Scientist: The target is an ATP-cone domain-containing protein from Candidatus Woesebacteria: MGILRVKKKDGSEEDFDKGKITAGVIKSGASEEEAEKVVQEVEIWANTVEGGVVSTDEIAAKVVESLLGVNLKASTSFEEYRKTKTSESN

The starting nanobody, numbered sequentially, is: QVQLQESGGGLVQAGGSLRLSCAASGNVDSIYVMGWYRQAPGKEREFVAAIARSGITRYADSVKGRFTISRDNAKNTVYLQMNSLKPEDTAVYYCASLGGLYWGQGTQVTVSS

Here is the predicted structure of the unmutated complex.
């Protein structure tokens, strides 16, 4: 099992942090149980990626996709929050 | 900016079929999930179906088994195949991005008994 890295939009890398994903999913209205399922699915996918580096956009897509299967409202809110956060950084 | 354009609506007899299309243009790379909502006169808008770029789908219980959502990523187009139509399916159908940021103008589907 290798060390999983995340490539951010500015080109920097950081360690994969399940806690950040969990926090974002719960903020979107998912239960703790649903968030754990989402994080588990994202982590499993990320560990299949050759080279051990995933982008923040890829993670977001997997979170939204996983939420779509378990909690439509949370999936909707996660996407809405992500867009709002990007606009606020303007 | 993303533009969504629906087509394929119309009048059909109960038991019939229609296929709706939604073409997306503009900054489409930012959209991960697209779907369909519908609104009948005097009723609240309701979720119908959604599809992720990966092909994962979700359906409202009222349409499951009768409607199929699909997408052509090369054309940035989402389709809703509606089979076994009932008068209760009569509504304006809206294409939308998940998160509610982008909406089409709607296409009328009328199912006569």
């Amino acid at each position: 099992m290798g060390i999983l890295r995340v490539k951010k939009k500015d080109g920097s890398e950081e360690d994969f942090d399940k806690g950040k994903i969990t926090a974002g999913v719960i903020k979107s209205g998912a239960s703790e149980e649903e968030a754990e399922k989402v994080v588990q699915e994202v982590e499993i996918w990320a560990n299949t990626v050759e080279g051990g580096v995933v982008s923040t956009d890829e993670i977001a897509a997997k979170v939204v996709e996983s939420l779509l299967g378990v909690n439509l409202k949370a999936s909707t809110s996660f996407e809405e929050y992500r867009k709002t956060k990007t606009s606020e950084s303007n | 900016q993303v533009q969504l354009q629906e087509s394929g609506g119309g009048l059909v007899q109960a038991g019939g079929s229609l296929r709706l299309s939604c073409a997306a243009s503009g900054n489409v790379d930012s959209i991960y999930v697209m779907g369909w909502y519908r609104q009948a006169p005097g009723k609240e808008r309701e979720f119908v179906a959604a599809i992720a770029r990966s092909g994962i789908t979700r359906y409202a219980d009222s349409v499951k088994g009768r409607f199929t959502i699909s997408r052509d990523n090369a054309k940035n187009t989402v389709y809703l195949q509606m089979n076994s139509l009932k008068p209760e399916d009569t509504a304006v159908y809206y294409c939308a991005s998940l998160g509610g940021l982008y909406w089409g103008q709607g296409t009328q589907v009328t199912v006569s008994s």

Colleague: All structures and outcomes here are computed predictions, not assay results.

Scientist: The binder's L98, in CDR3, rests against the target's S75 and T76. Would you expect L98F to loosen its hold?

Colleague: Yes, the predicted hold loosens sharply, and no reliable pose emerges. The ring may be too bulky against this helix.

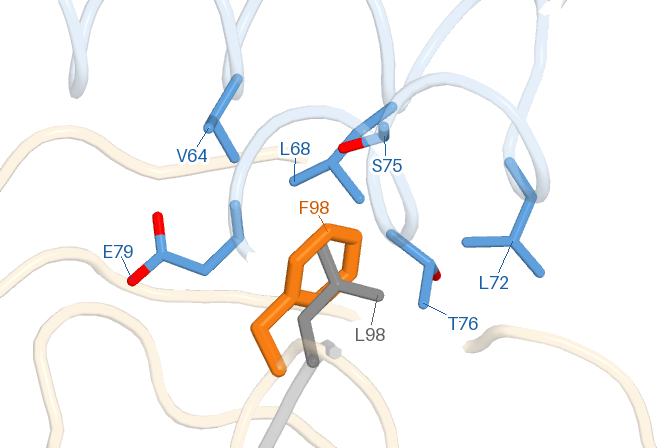
L98F near the target's S75 and T76, with the old side chain gray, the new one orange and target residues blue. Only one of the repeated predictions is pictured each time, with dashes for its possible hydrogen bonds; the text follows the consensus of the predictions, so the two can differ.

Scientist: CDR2's A50 grazes the target's L68. Which binds more tightly, A50K or the starting template?

Colleague: The template, by a wide predicted margin. The design has no dependable pose; a long, charged side chain probably fits poorly beside that leucine.

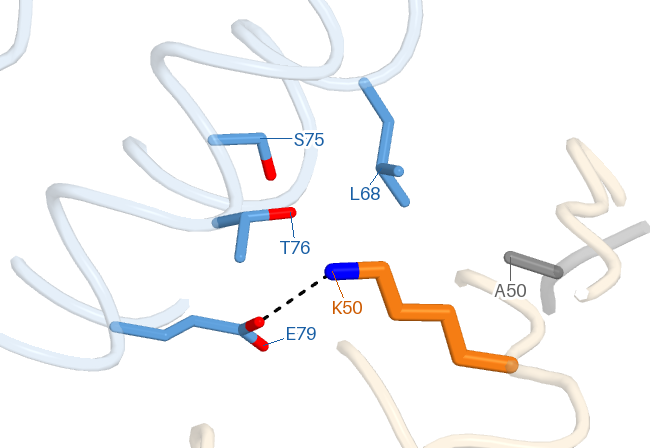
A50K near the target's L68.

Scientist: In CDR1, S30 makes a backbone hydrogen bond to the target's K83, and Y32 touches its A60, A61 and R82. Does S30Q+Y32F leave affinity intact?

Colleague: Predicted affinity actually increases, making this the template. Q30 adds a backbone hydrogen bond to the target's R82, and F32 keeps the ring's contacts. Losing the hydroxyl may suit the alanine patch, but neither replacement can be credited alone.

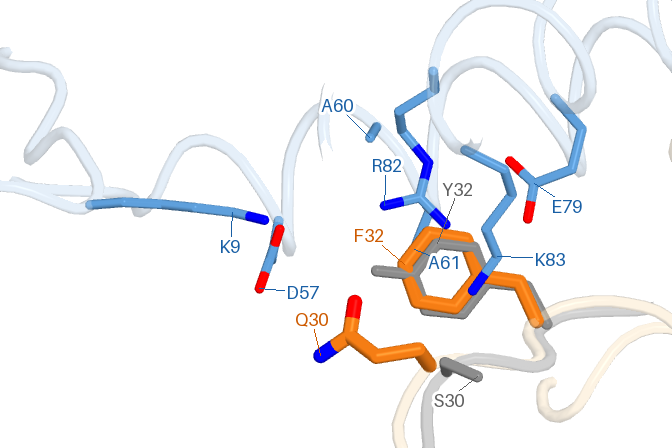
S30Q+Y32F near the target's A60, A61, R82 and K83.

Scientist: CDR3's L101 leans on the target's K83. Would you expect L101E to loosen the hold?

Colleague: No, the modelled hold tightens, and this becomes the template. E101 keeps that contact and adds a salt bridge, though Q30 loses its bond to the target's R82. A polar side chain seems better suited beside the lysine.

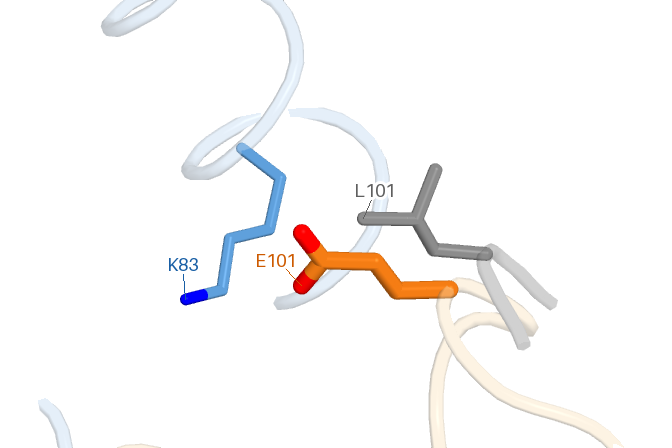
L101E beside the target's K83.

Scientist: CDR2's R58 hydrogen-bonds to the target's L68 backbone and touches its L68 and L72. CDR3's G99 skims the target's T76, E79 and E80. Which binds more tightly, R58S+G99L or the template?

Colleague: The template is predicted to, by far. L99 now presses on those three residues and the target's K83, but S58 retains only the L68 packing, while F32 and L98 lose the target's A60 and S75 respectively. These losses may outweigh the gains.

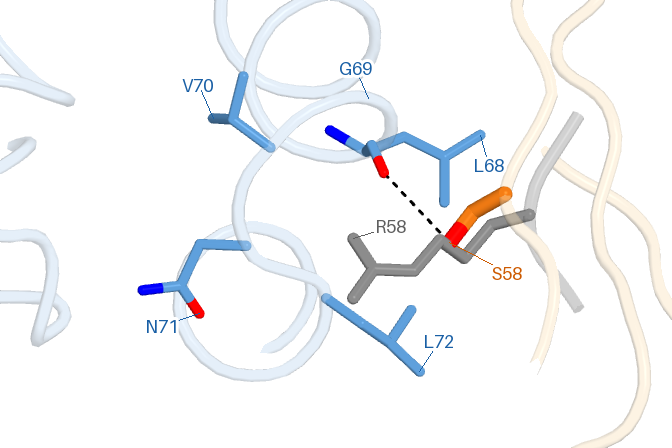
R58S near the target's L68 and L72.

Scientist: Does G99R+E101I leave affinity intact? It changes that same lightly touching glycine and the glutamate paired with the target's K83.

Colleague: No, computed affinity drops steeply. Without a trustworthy pose, contacts cannot show which replacement is responsible.

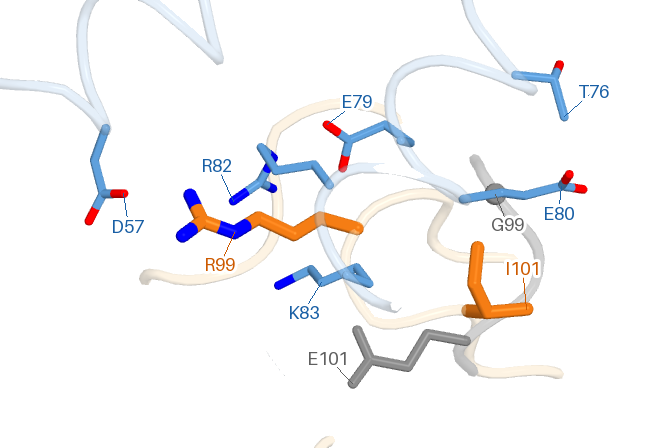
G99R+E101I laid onto the earlier pose, near the target's E79, E80 and K83.

Scientist: CDR2's S54 hydrogen-bonds to the target's E65. Would you expect S54G to loosen the hold?

Colleague: No, the predicted hold is about unchanged, so the template stays. G54 hardly reaches E65, but the binder's A52 now touches it. The hydrogen bond seems dispensable, or compensated.

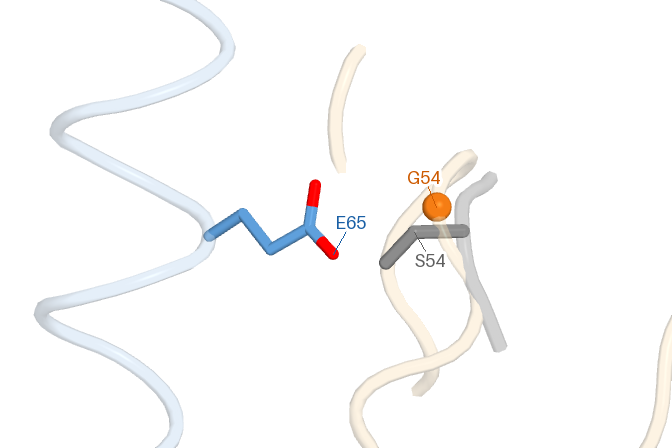
S54G beside the target's E65.

Scientist: R58 holds the target's L68 and L72, and L98 its S75 and T76. Which binds more tightly, R58S+L98M or the template?

Colleague: The template, in the predictions. M98 adds the target's E79, and A52 its E65, but S58 again loses the hydrogen bond and L72 contact. That loss is a plausible cause, though methionine could contribute.

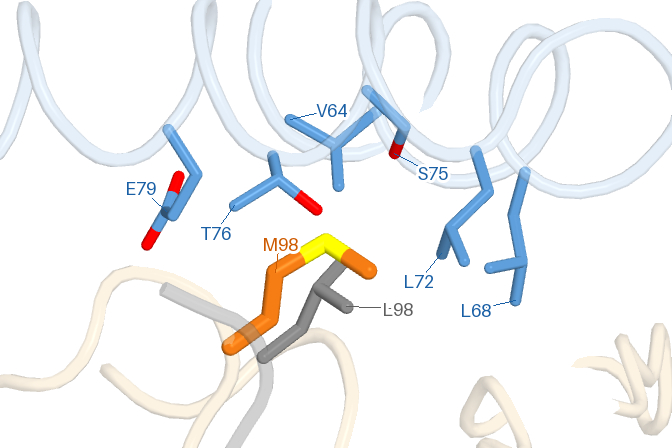
L98M near the target's S75, T76 and E79.

Scientist: S54K+R58G replaces the hydrogen-bond partners of the target's E65 and L68. Does it leave affinity intact?

Colleague: No, predicted affinity falls greatly, with no convincing pose. Removing the arginine may matter again, but the lysine's effect cannot be separated.

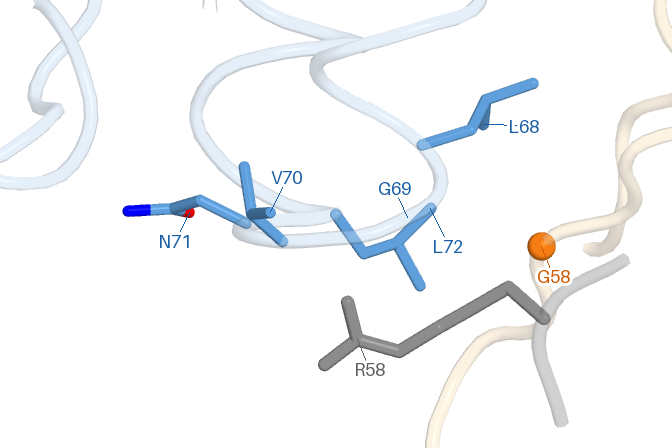
R58G near the target's L68 and L72.

Scientist: CDR1's V33 touches the target's L68, while G99 brushes its T76, E79 and E80. Would you expect V33I+G99R to loosen the hold?

Colleague: Yes, the modelled hold loosens greatly, and the pose is uncertain. Every design replacing G99 fares badly, suggesting limited room despite the acidic neighbours that might attract arginine, but each carries a second replacement.

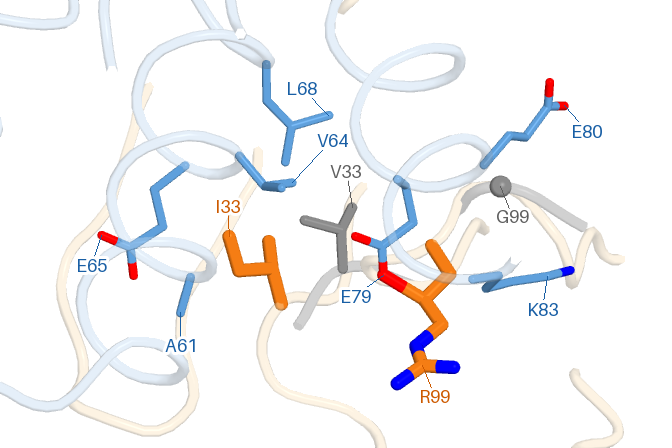
V33I+G99R near the target's L68, E79 and E80.

Scientist: CDR2's I51 has no lasting target contact, and E101 pairs with the target's K83. Which binds more tightly, I51V+E101Q or the template?

Colleague: Neither; they look equivalent in the predictions, and the template stays. V51 remains out of steady contact, and Q101 only grazes K83. Polarity may therefore matter more here than the salt bridge itself.

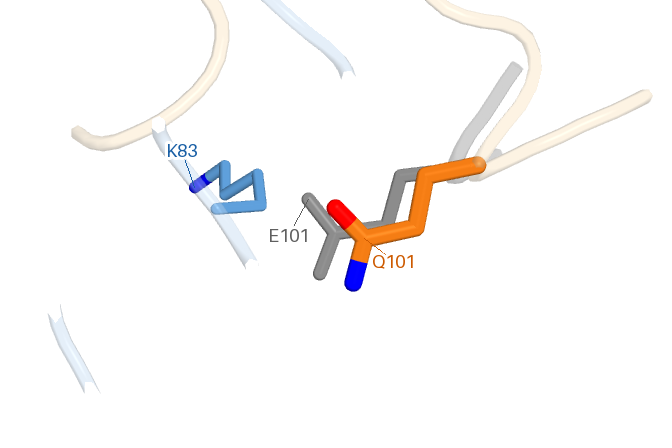
E101Q beside the target's K83.

Scientist: In CDR2, S54 hydrogen-bonds to the target's E65 and I56 lies against it. Does S54G+I56R leave affinity intact?

Colleague: Computed affinity actually rises, giving a new template. G54 scarcely touches E65, but R56 keeps the packing, adds a backbone hydrogen bond there and forms a salt bridge with the target's E41. F32 also gains the target's D57 and V64, and A52 its E65. Since S54G alone is neutral, arginine probably drives the gain by complementing this acidic patch.

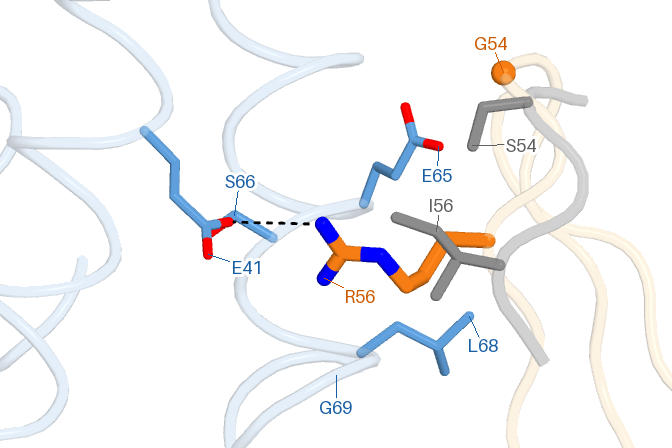
S54G+I56R near the target's E41 and E65.

Scientist: F32 now covers the target's D57, A60, A61, V64 and R82, and L98 its S75, T76 and E79. Would you expect F32L+L98Q to loosen the hold?

Colleague: Yes, it is predicted to loosen. Q98 hydrogen-bonds to the target's S75 and T76, but L32 reaches only its A61, V64 and E79. The new bonds may not repay the loss of the ring's broad packing, though either replacement could be costly.

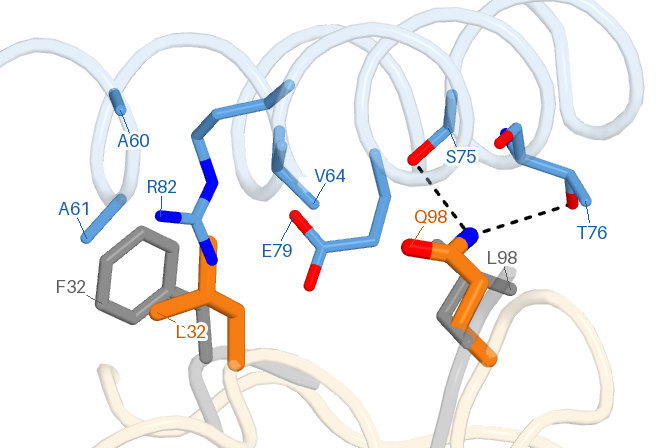
F32L+L98Q near the target's A61, V64, S75 and T76.

Scientist: R58 still lies on the target's L68 and bonds to its backbone. Which binds more tightly, R58Y or the template?

Colleague: The template is expected to. Y58 touches the target's L68 and L72 but lacks the hydrogen bond. This lone replacement suggests that packing cannot substitute for that bond.

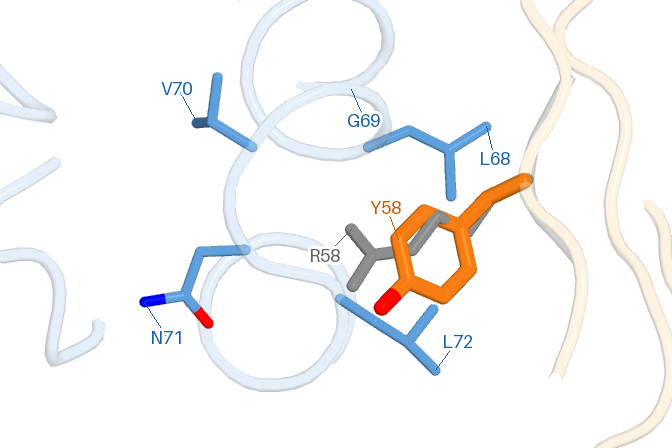
R58Y near the target's L68 and L72.

Scientist: Does F32E leave affinity intact? It replaces the ring over the target's A60, A61, V64 and their neighbours.

Colleague: No, predicted affinity plunges. E32 packs against only the target's A61 and V64, and sits near its E65. Charge repulsion and lost nonpolar contact probably both hurt.

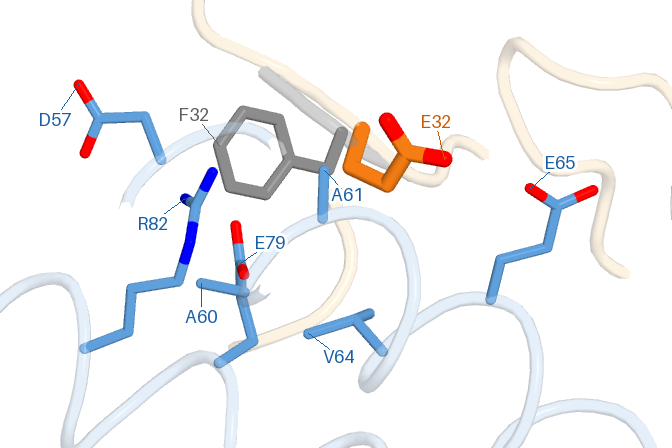
F32E near the target's A61, V64 and E65.

Scientist: CDR2's A52 rests on the target's E65. Would you expect A52P to loosen the hold?

Colleague: Yes, the computed hold is much weaker. There is no reliable pose to explain it, though proline might distort the loop.

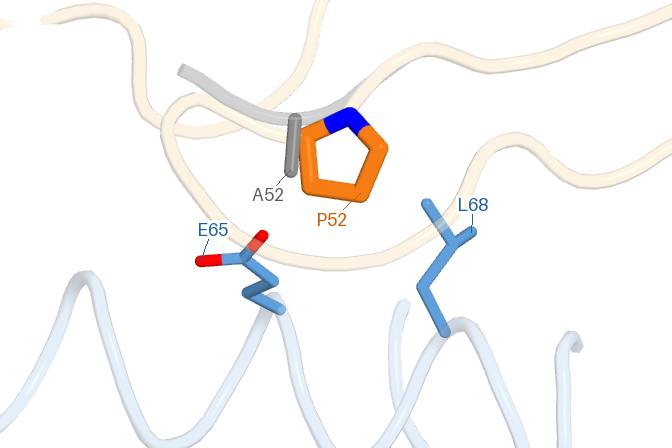
A52P laid onto the earlier pose, near the target's E65 and L68.

Scientist: R58D+L98Y changes the arginine on the target's L68 and the leucine on its S75, T76 and E79. Which binds more tightly, this design or the template?

Colleague: The predictions strongly favor the template, and the design finds no credible pose. Losing the arginine's bond and crowding position 98 with a ring could both contribute.

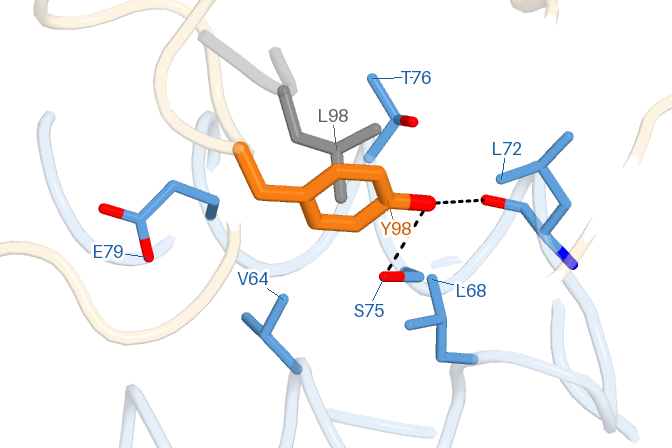
L98Y near the target's S75, T76 and E79.

Scientist: Which design is best overall?

Colleague: The one carrying S30Q+Y32F+S54G+I56R+L101E, predicted to bind far better than the start, with a confidently modelled interface: QVQLQESGGGLVQAGGSLRLSCAASGNVDQIFVMGWYRQAPGKEREFVAAIARGGRTRYADSVKGRFTISRDNAKNTVYLQMNSLKPEDTAVYYCASLGGEYWGQGTQVTVSS

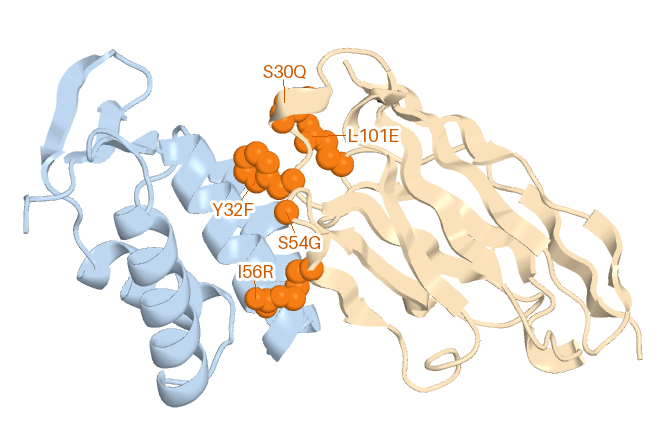
The final complex, with the target pale blue, the binder pale orange and side chains that differ from the start as orange spheres.

Scientist: What does this target want from a binder?

Colleague: The predictions favor nonpolar packing against its helices. Phenylalanine at binder position 32 covers the target's A60, A61 and V64, and leucine at 98 fits its S75, T76 and E79. The binder's V33, A50 and framework F47 meet the target's V64, L68 and L72 respectively.

Around that, they favor arginine at 56 for the target's E41 and E65, arginine at 58 for its L68 backbone, and a polar residue such as glutamate at 101 beside its K83. Position 54 accepts serine or glycine.

They argue against an acid at 32, lysine at 50, proline at 52, aromatic rings at 98 and giving up R58. Keeping G99 also looks prudent, though that rests only on paired replacements.